A minibinder against a CoA-binding domain-containing protein from Erysipelotrichales

A phenylalanine, its ring projecting from a helix, distinguished the site on this target, a CoA-binding domain-containing protein from Erysipelotrichales. With a proline, a cysteine, a leucine and a valine, it formed a nonpolar patch with a polar rim. All structures and binding outcomes here were computed, with no affinity measurements behind them.

Target sequence: MNAKDILTNYQNFAVIGVTNNHDKFGYKIFQRLKQLNKTVFGISPIYKDIDGITTYSSLSEVNKKIDVAVFVVNPKFGIEYAKECQKLEINHIWLQPGTYDDNLISLIKDTNINYYPNCILVESQDI

Starting minibinder, 63 residues: SEEERREREIRRIARAVKKVAGGRSREVEVEYLKAVLANRLGLPPEEARRLAKETYDRYLKRR

The predicted pose of the binder on its target:
Amino acid sequence: MNAKDILTNYQNFAVIGVTNNHDKFGYKIFQRLKQLNKTVFGISPIYKDIDGITTYSSLSEVNKKIDVAVFVVNPKFGIEYAKECQKLEINHIWLQPGTYDDNLISLIKDTNINYYPNCILVESQDI
Amino acid sequence: SEEERREREIRRIARAVKKVAGGRSREVEVEYLKAVLANRLGLPPEEARRLAKETYDRYLKRR
Repeated sequence: MNAKDILTNYQNFAVIGVTNNHDKFGYKIFQRLKQLNKTVFGISPIYKDIDGITTYSSLSEVNKKIDVAVFVVNPKFGIEYAKECQKLEINHIWLQPGTYDDNLISLIKDTNINYYPNCILVESQDI
Repeated sequence: SEEERREREIRRIARAVKKVAGGRSREVEVEYLKAVLANRLGLPPEEARRLAKETYDRYLKRR
């Protein structure tokens, strides 16, 4: 599975776990995908915007096509987001380091969703 | 040699992870190394974790 294929072939990304803390990976990933000219939706139950860009409290509130959901949250929270992905027919989940455990992976494997444990920041450094 | 090629790839991965996650805790840096090493070298999770700890100690611990 090639990370560049995901970053090359898809346009619409949701980042789950966005934050206004510029030192956190949720912020860095949101900004990197924008730098790659992607359509990026930030998902946070707490933050209403990131750098003036409106965020959403859930994936379902986006009301637009999402090709890839990027998980930047503790696996405990990832369970419910993975269920939402299935309901919304989001077919690709990108799992940042530390965002998955056996329970989350087992849940995703019971669906038709493709998942990718990797780091966007590392795999896009050459872009 | 094969050993030299493998070490060059590990070093290349270590540099890439250091640019992204350097200056964080050992736990974070090892998790990032594990994910990238597993993917690029095709390693099972336990081998990737062991190699990630060795790689951290060799290349990241004291920038």

On the binder's first helix, Ala16 made a backbone hydrogen bond to target Gln125, and Val20 lay against target Leu121 and Val122. Arg24 reached the target from the following loop, and the second helix supplied Tyr32, Ala35, Val36, Asn39 and Arg40. This was the first working design, and every mutation was made in the binder.

1. The p.Arg24Val and p.Asn39Lys mutant was dropped, predicted to bind far worse. Binder Arg24 had hydrogen-bonded to the backbone of target Asp23 and leaned on Phe25, while binder Asn39 had hydrogen-bonded to target Asn118. The mutant had no reliable pose, but valine lacks arginine's reach and hydrogen-bond donors, which may have mattered.

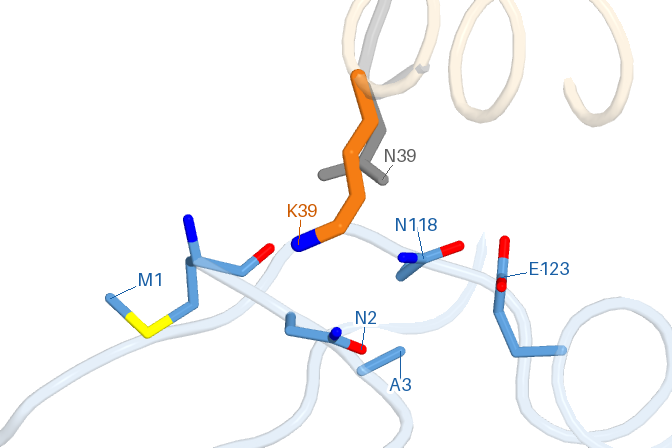
The p.Asn39Lys mutation is overlaid on the earlier pose near target Asn118 and Glu123, with the old side chain gray, the new one orange and target residues blue. Here and below, any dashes link polar atoms that lie close in one sampled model; some don't hold up in repeat predictions, and the text doesn't count them.

2. Introduced into this binder, p.Ala16Arg and p.Arg24Glu were a large setback for predicted binding. No dependable complex emerged. Arginine may have crowded the close approach to target Gln125, and glutamate could not donate the loop's hydrogen bond, although its charge suited nearby target Lys28.

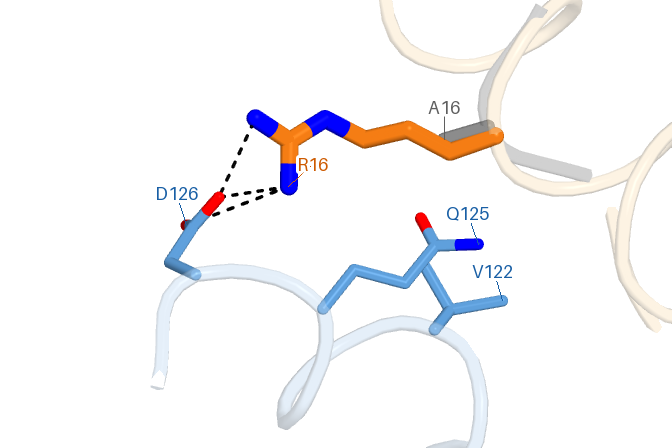
The p.Ala16Arg mutation is shown with target Val122, Gln125 and Asp126.

3. With p.Arg24Trp and p.Asn39Leu, the binder was expected to bind far less avidly. Two hydrogen-bonding residues became largely nonpolar. Tryptophan might in principle have stacked on target Phe25, but the binder's placement was too uncertain to show any such compensation.

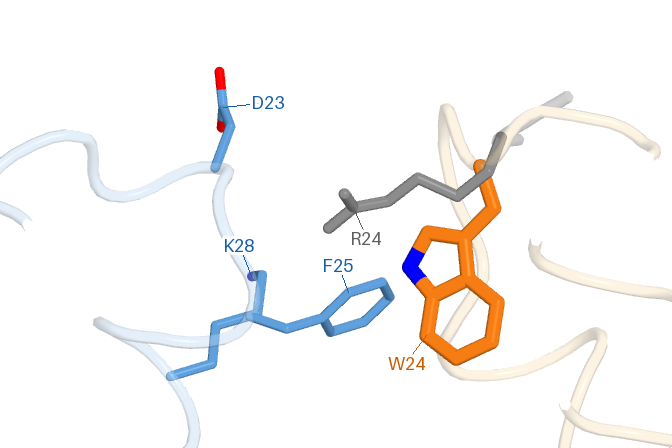
The p.Arg24Trp mutation is overlaid on the earlier pose near target Asp23, Phe25 and Lys28.

4. The p.Val17Met and p.Glu31Gln mutant was discarded, with far worse computed binding. Binder Val17, on the first helix, had only grazed target Val122, as had Glu31, on the second, the target's Pro97 and Gly98. These faint contacts did not explain why the mutant lacked a settled pose.

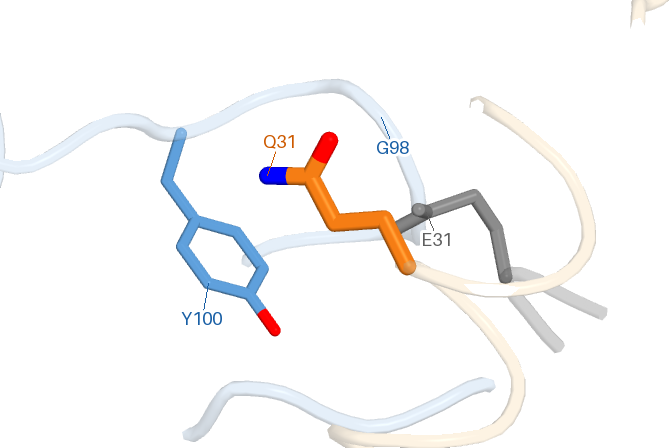
The p.Glu31Gln mutation is shown with target Gly98 and Tyr100.

5. Together, p.Val20Leu and p.Arg40Met were a severe setback for modelled binding. Methionine could not keep the salt bridge from binder Arg40 to target Glu123, and leucine may have fitted poorly against target Leu121 and Val122. Without a trustworthy pose, both explanations remained inferences.

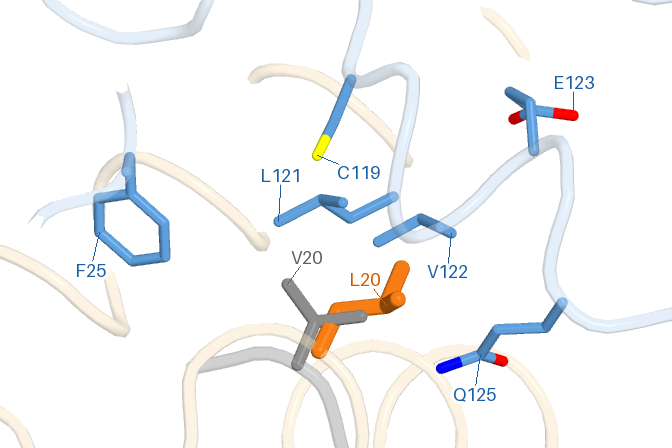
The p.Val20Leu mutation is overlaid on the earlier pose near target Phe25, Leu121, Val122 and Gln125.

6. With p.Glu3Arg and p.Tyr32Ile, the binder was predicted to bind far more avidly, and it became the working design. Binder position 3, early in the first helix, made no lasting contact before or after. Isoleucine kept tyrosine's target partners, Phe25, Pro97 and Cys119. A smaller side chain may have seated better on this nonpolar patch, though the charge reversal could also have contributed.

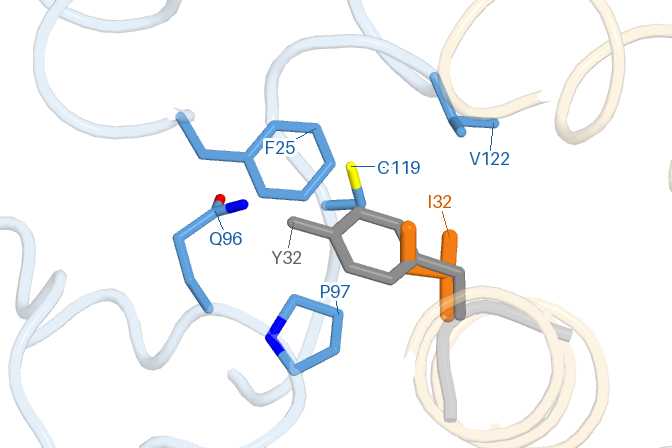
The p.Tyr32Ile mutation is shown with target Phe25, Pro97 and Cys119.

7. The p.Lys53Glu mutant brought no real gain or loss in predicted binding and was not retained. Neither side chain at this third-helix position engaged the target steadily, which probably explained the tolerance of a reversed charge.

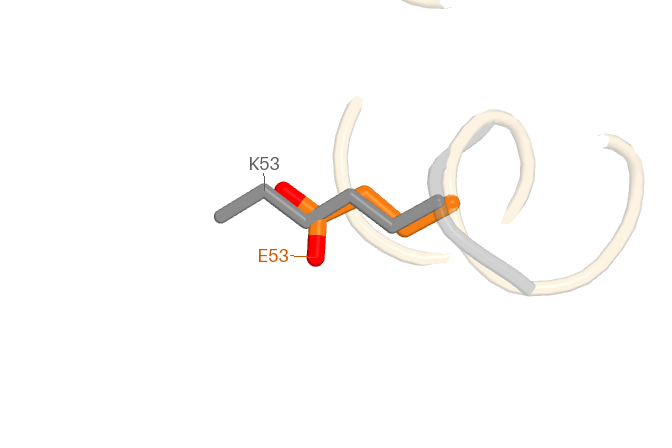
The p.Lys53Glu mutation is shown with no target residue near enough to draw.

8. Introduced into the working design, p.Arg24Leu and p.Val36Leu were a major setback for computed binding. The mutant could not be placed reliably. Leucine in the loop offered no side-chain hydrogen bond to target Asp23, and enlarging binder Val36 may have disturbed its fit against target Val122.

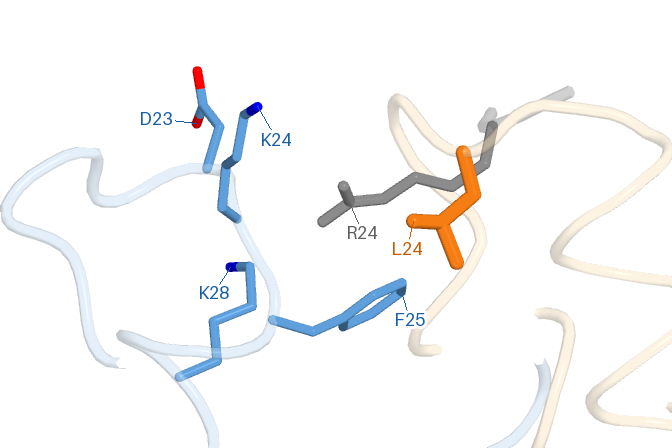
The p.Arg24Leu mutation is overlaid on the earlier pose near target Asp23, Lys24, Phe25 and Lys28.

9. With p.Val36Ile and p.Arg40Asn, the binder was expected to bind far less avidly. Isoleucine reached target Cys119 as well as Val122, while asparagine replaced the salt bridge with hydrogen bonds to target Asn118 and Glu123. Binder Arg12 now paired with Glu123 but approached the like charge of target Lys4. Binder Ala16, Val28 and Ile32 lost their respective links to target Gln125, Phe25 and Cys119, suggesting that the new contacts came with an unfavorable shift.

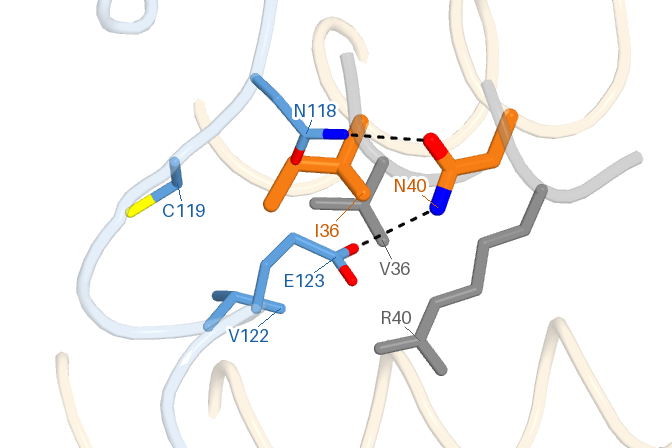
The p.Val36Ile and p.Arg40Asn mutations are shown with target Asn118, Cys119, Val122 and Glu123.

10. The p.Lys19Met and p.Glu31Leu mutant was dropped, its predicted binding far worse. Binder Lys19, on the first helix, had merely brushed target Gln125, and binder Glu31 was similarly peripheral. Two charged side chains became nonpolar and no convincing pose remained, for reasons the contacts did not reveal.

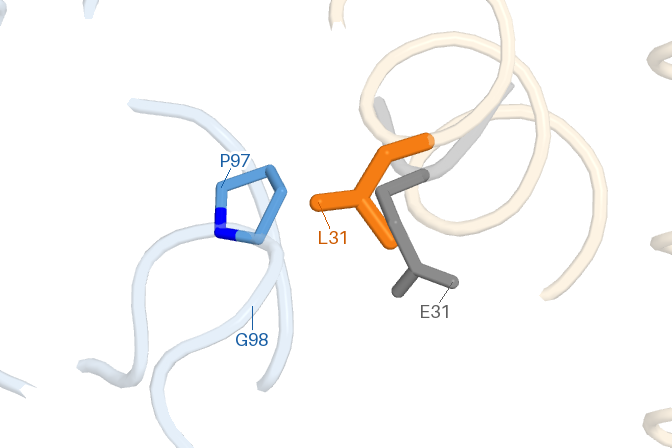
The p.Glu31Leu mutation is shown with target Pro97 and Gly98.

11. In combination, p.Arg24Glu and p.Ala35Gly were a large setback for modelled binding. The pose became uncertain. Glutamate again removed the donor to the target's Asp23 backbone, while glycine removed the methyl group resting on target Pro97 and may have loosened the second helix.

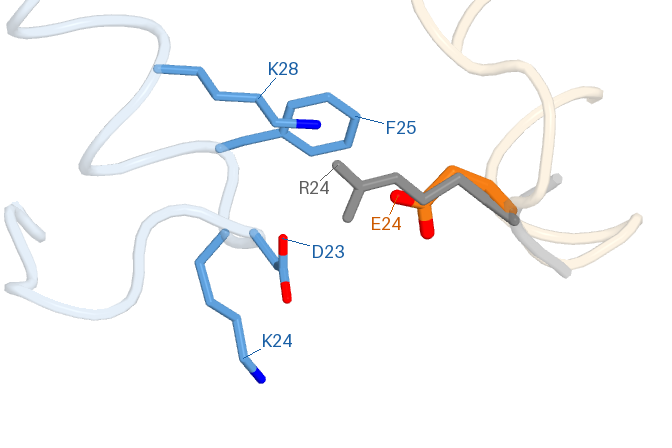
The p.Arg24Glu mutation is shown with target Asp23, Lys24, Phe25 and Lys28.

12. With p.Ile32Val and p.Val36Leu, the binder was computed to bind far less avidly. The shorter valine kept target Phe25 and Pro97 but lost Cys119, and leucine still met only target Val122. Shortening one residue while lengthening its helical neighbor plausibly spoiled the match of surfaces.

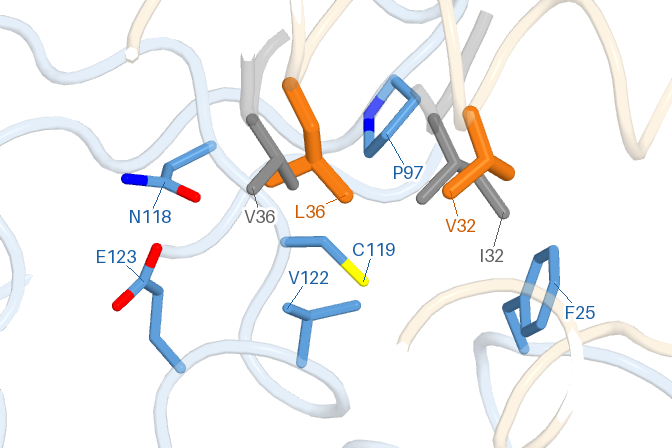
The p.Ile32Val and p.Val36Leu mutations are shown with target Phe25, Pro97, Cys119 and Val122.

13. The p.Asn39Ala mutant was predicted to bind better and was kept as the working design. Alanine gave up the hydrogen bond to target Asn118 and only skimmed that residue and Pro117. The bond may scarcely have repaid the cost of shedding water, whereas alanine is compact and favors a helix.

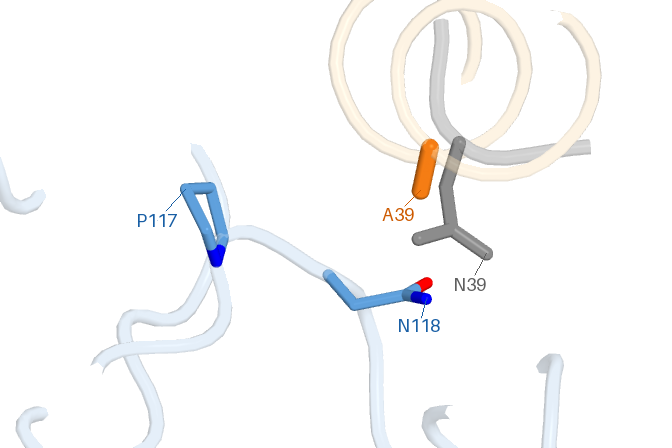
The p.Asn39Ala mutation is shown with target Pro117 and Asn118.

14. Introduced alone, p.Glu31Gln was a roughly neutral change for predicted binding and was not carried forward. Glutamine touched target Pro97 and Gly98 as lightly as glutamate had. The charge thus seemed dispensable, casting suspicion on p.Val17Met in mutant 4, albeit in a different background.

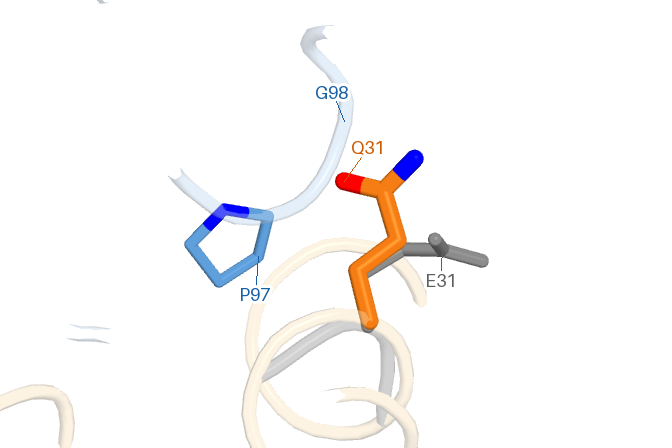
The p.Glu31Gln mutation is shown with target Pro97 and Gly98.

15. With p.Ala21Met and p.Glu31Arg, the binder was expected to bind far less avidly. Light touches became full contacts: methionine, on the first helix, with target Phe25, arginine with target Pro97 and Gly98, and binder Val17 with target Val122. The added packing did not explain the loss, though the bulk may have strained the fit.

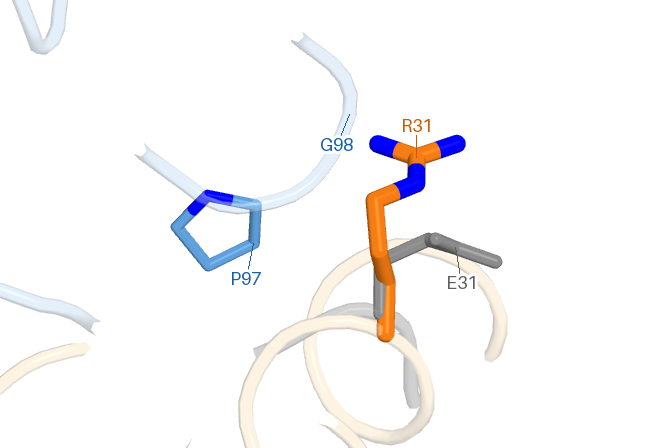
The p.Glu31Arg mutation is shown with target Pro97 and Gly98.

16. The p.Glu31Arg and p.Arg40Ala mutant was discarded, with far worse modelled binding. The new arginine again lay on target Pro97 and Gly98, which offered no countercharge, while alanine lost steady contact with the target. The missing salt bridge to target Glu123 was a plausible cause, but either mutation could have done harm.

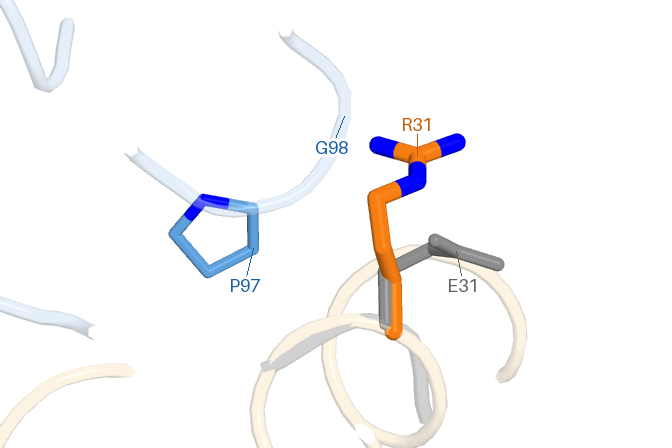
The p.Glu31Arg mutation is drawn beside target Pro97 and Gly98.

17. Introduced together, p.Glu29Gln and p.Ile32His were an improvement for predicted binding, and both entered the working design. Binder position 29, on the second helix, had no stable target contact in either form. Histidine retained target Phe25, Pro97 and Cys119, while binder Val20 ceased to press on target Gln125. A flat ring smaller than tyrosine's may have suited the phenylalanine and proline rings, though neither mutation was tested alone.

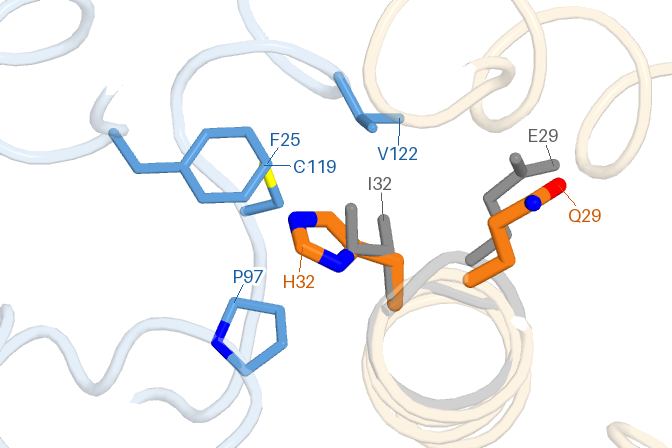
The p.Ile32His and p.Glu29Gln mutations are shown with target Phe25, Pro97, Cys119 and Val122.

18. With p.Ala35Met and p.Val36Ala, the binder was predicted to bind far less avidly. Methionine spread beyond target Pro97 to Gln96, Pro117 and Asn118, and binder Arg12 gained a salt bridge to target Asp126, but the new alanine hardly reached target Val122. These additions apparently could not offset the thinned packing, or methionine itself propped the helix away.

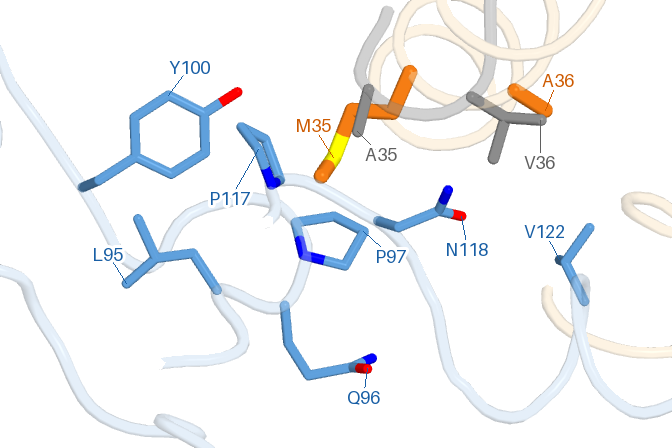
The p.Ala35Met and p.Val36Ala mutations are shown with target Gln96, Pro97, Pro117, Asn118 and Val122.

The best design overall was mutant 17, which differed from the start by p.Glu3Arg, p.Glu29Gln, p.Tyr32His and p.Asn39Ala. Its interface was modelled with confidence, and its predicted binding was far better than the starting design's.

Final sequence: SERERREREIRRIARAVKKVAGGRSREVQVEHLKAVLAARLGLPPEEARRLAKETYDRYLKRR

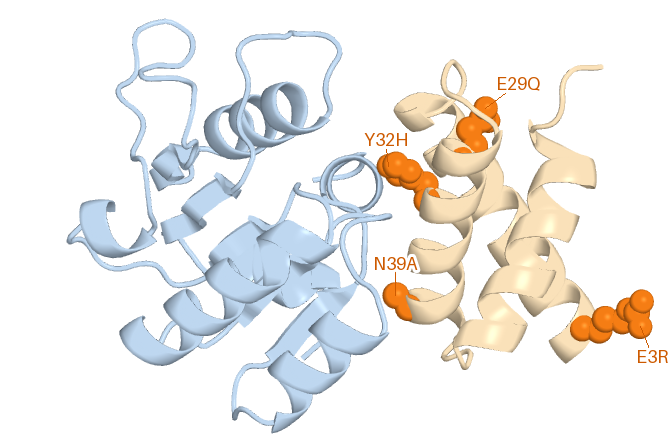
The final complex is shown with the target pale blue, the binder pale orange and side chains differing from the start as orange spheres.

For this target, the predictions favored closely fitted side chains of modest size on the nonpolar patch. At binder position 32, that meant histidine or isoleucine spanning target Phe25, Pro97 and Cys119. Around it, binder Val20 and Val36 covered target Val122, binder Val28 met target Phe25, and binder Ala35 sat on target Pro97. At the rim, the favored designs kept Ala16 bonded to target Gln125, Arg24 to the backbone of target Asp23, and Arg40 to target Glu123, while a small alanine served better than asparagine at binder position 39.

The predictions disfavored mutants that replaced either of those arginines, resized binder Ala35 or Val36, enlarged the small interface residues of the first helix, or put leucine or arginine at binder position 31. All these warnings came from paired mutations, so individual blame remained uncertain. Extra contacts alone were no guide to better predicted binding.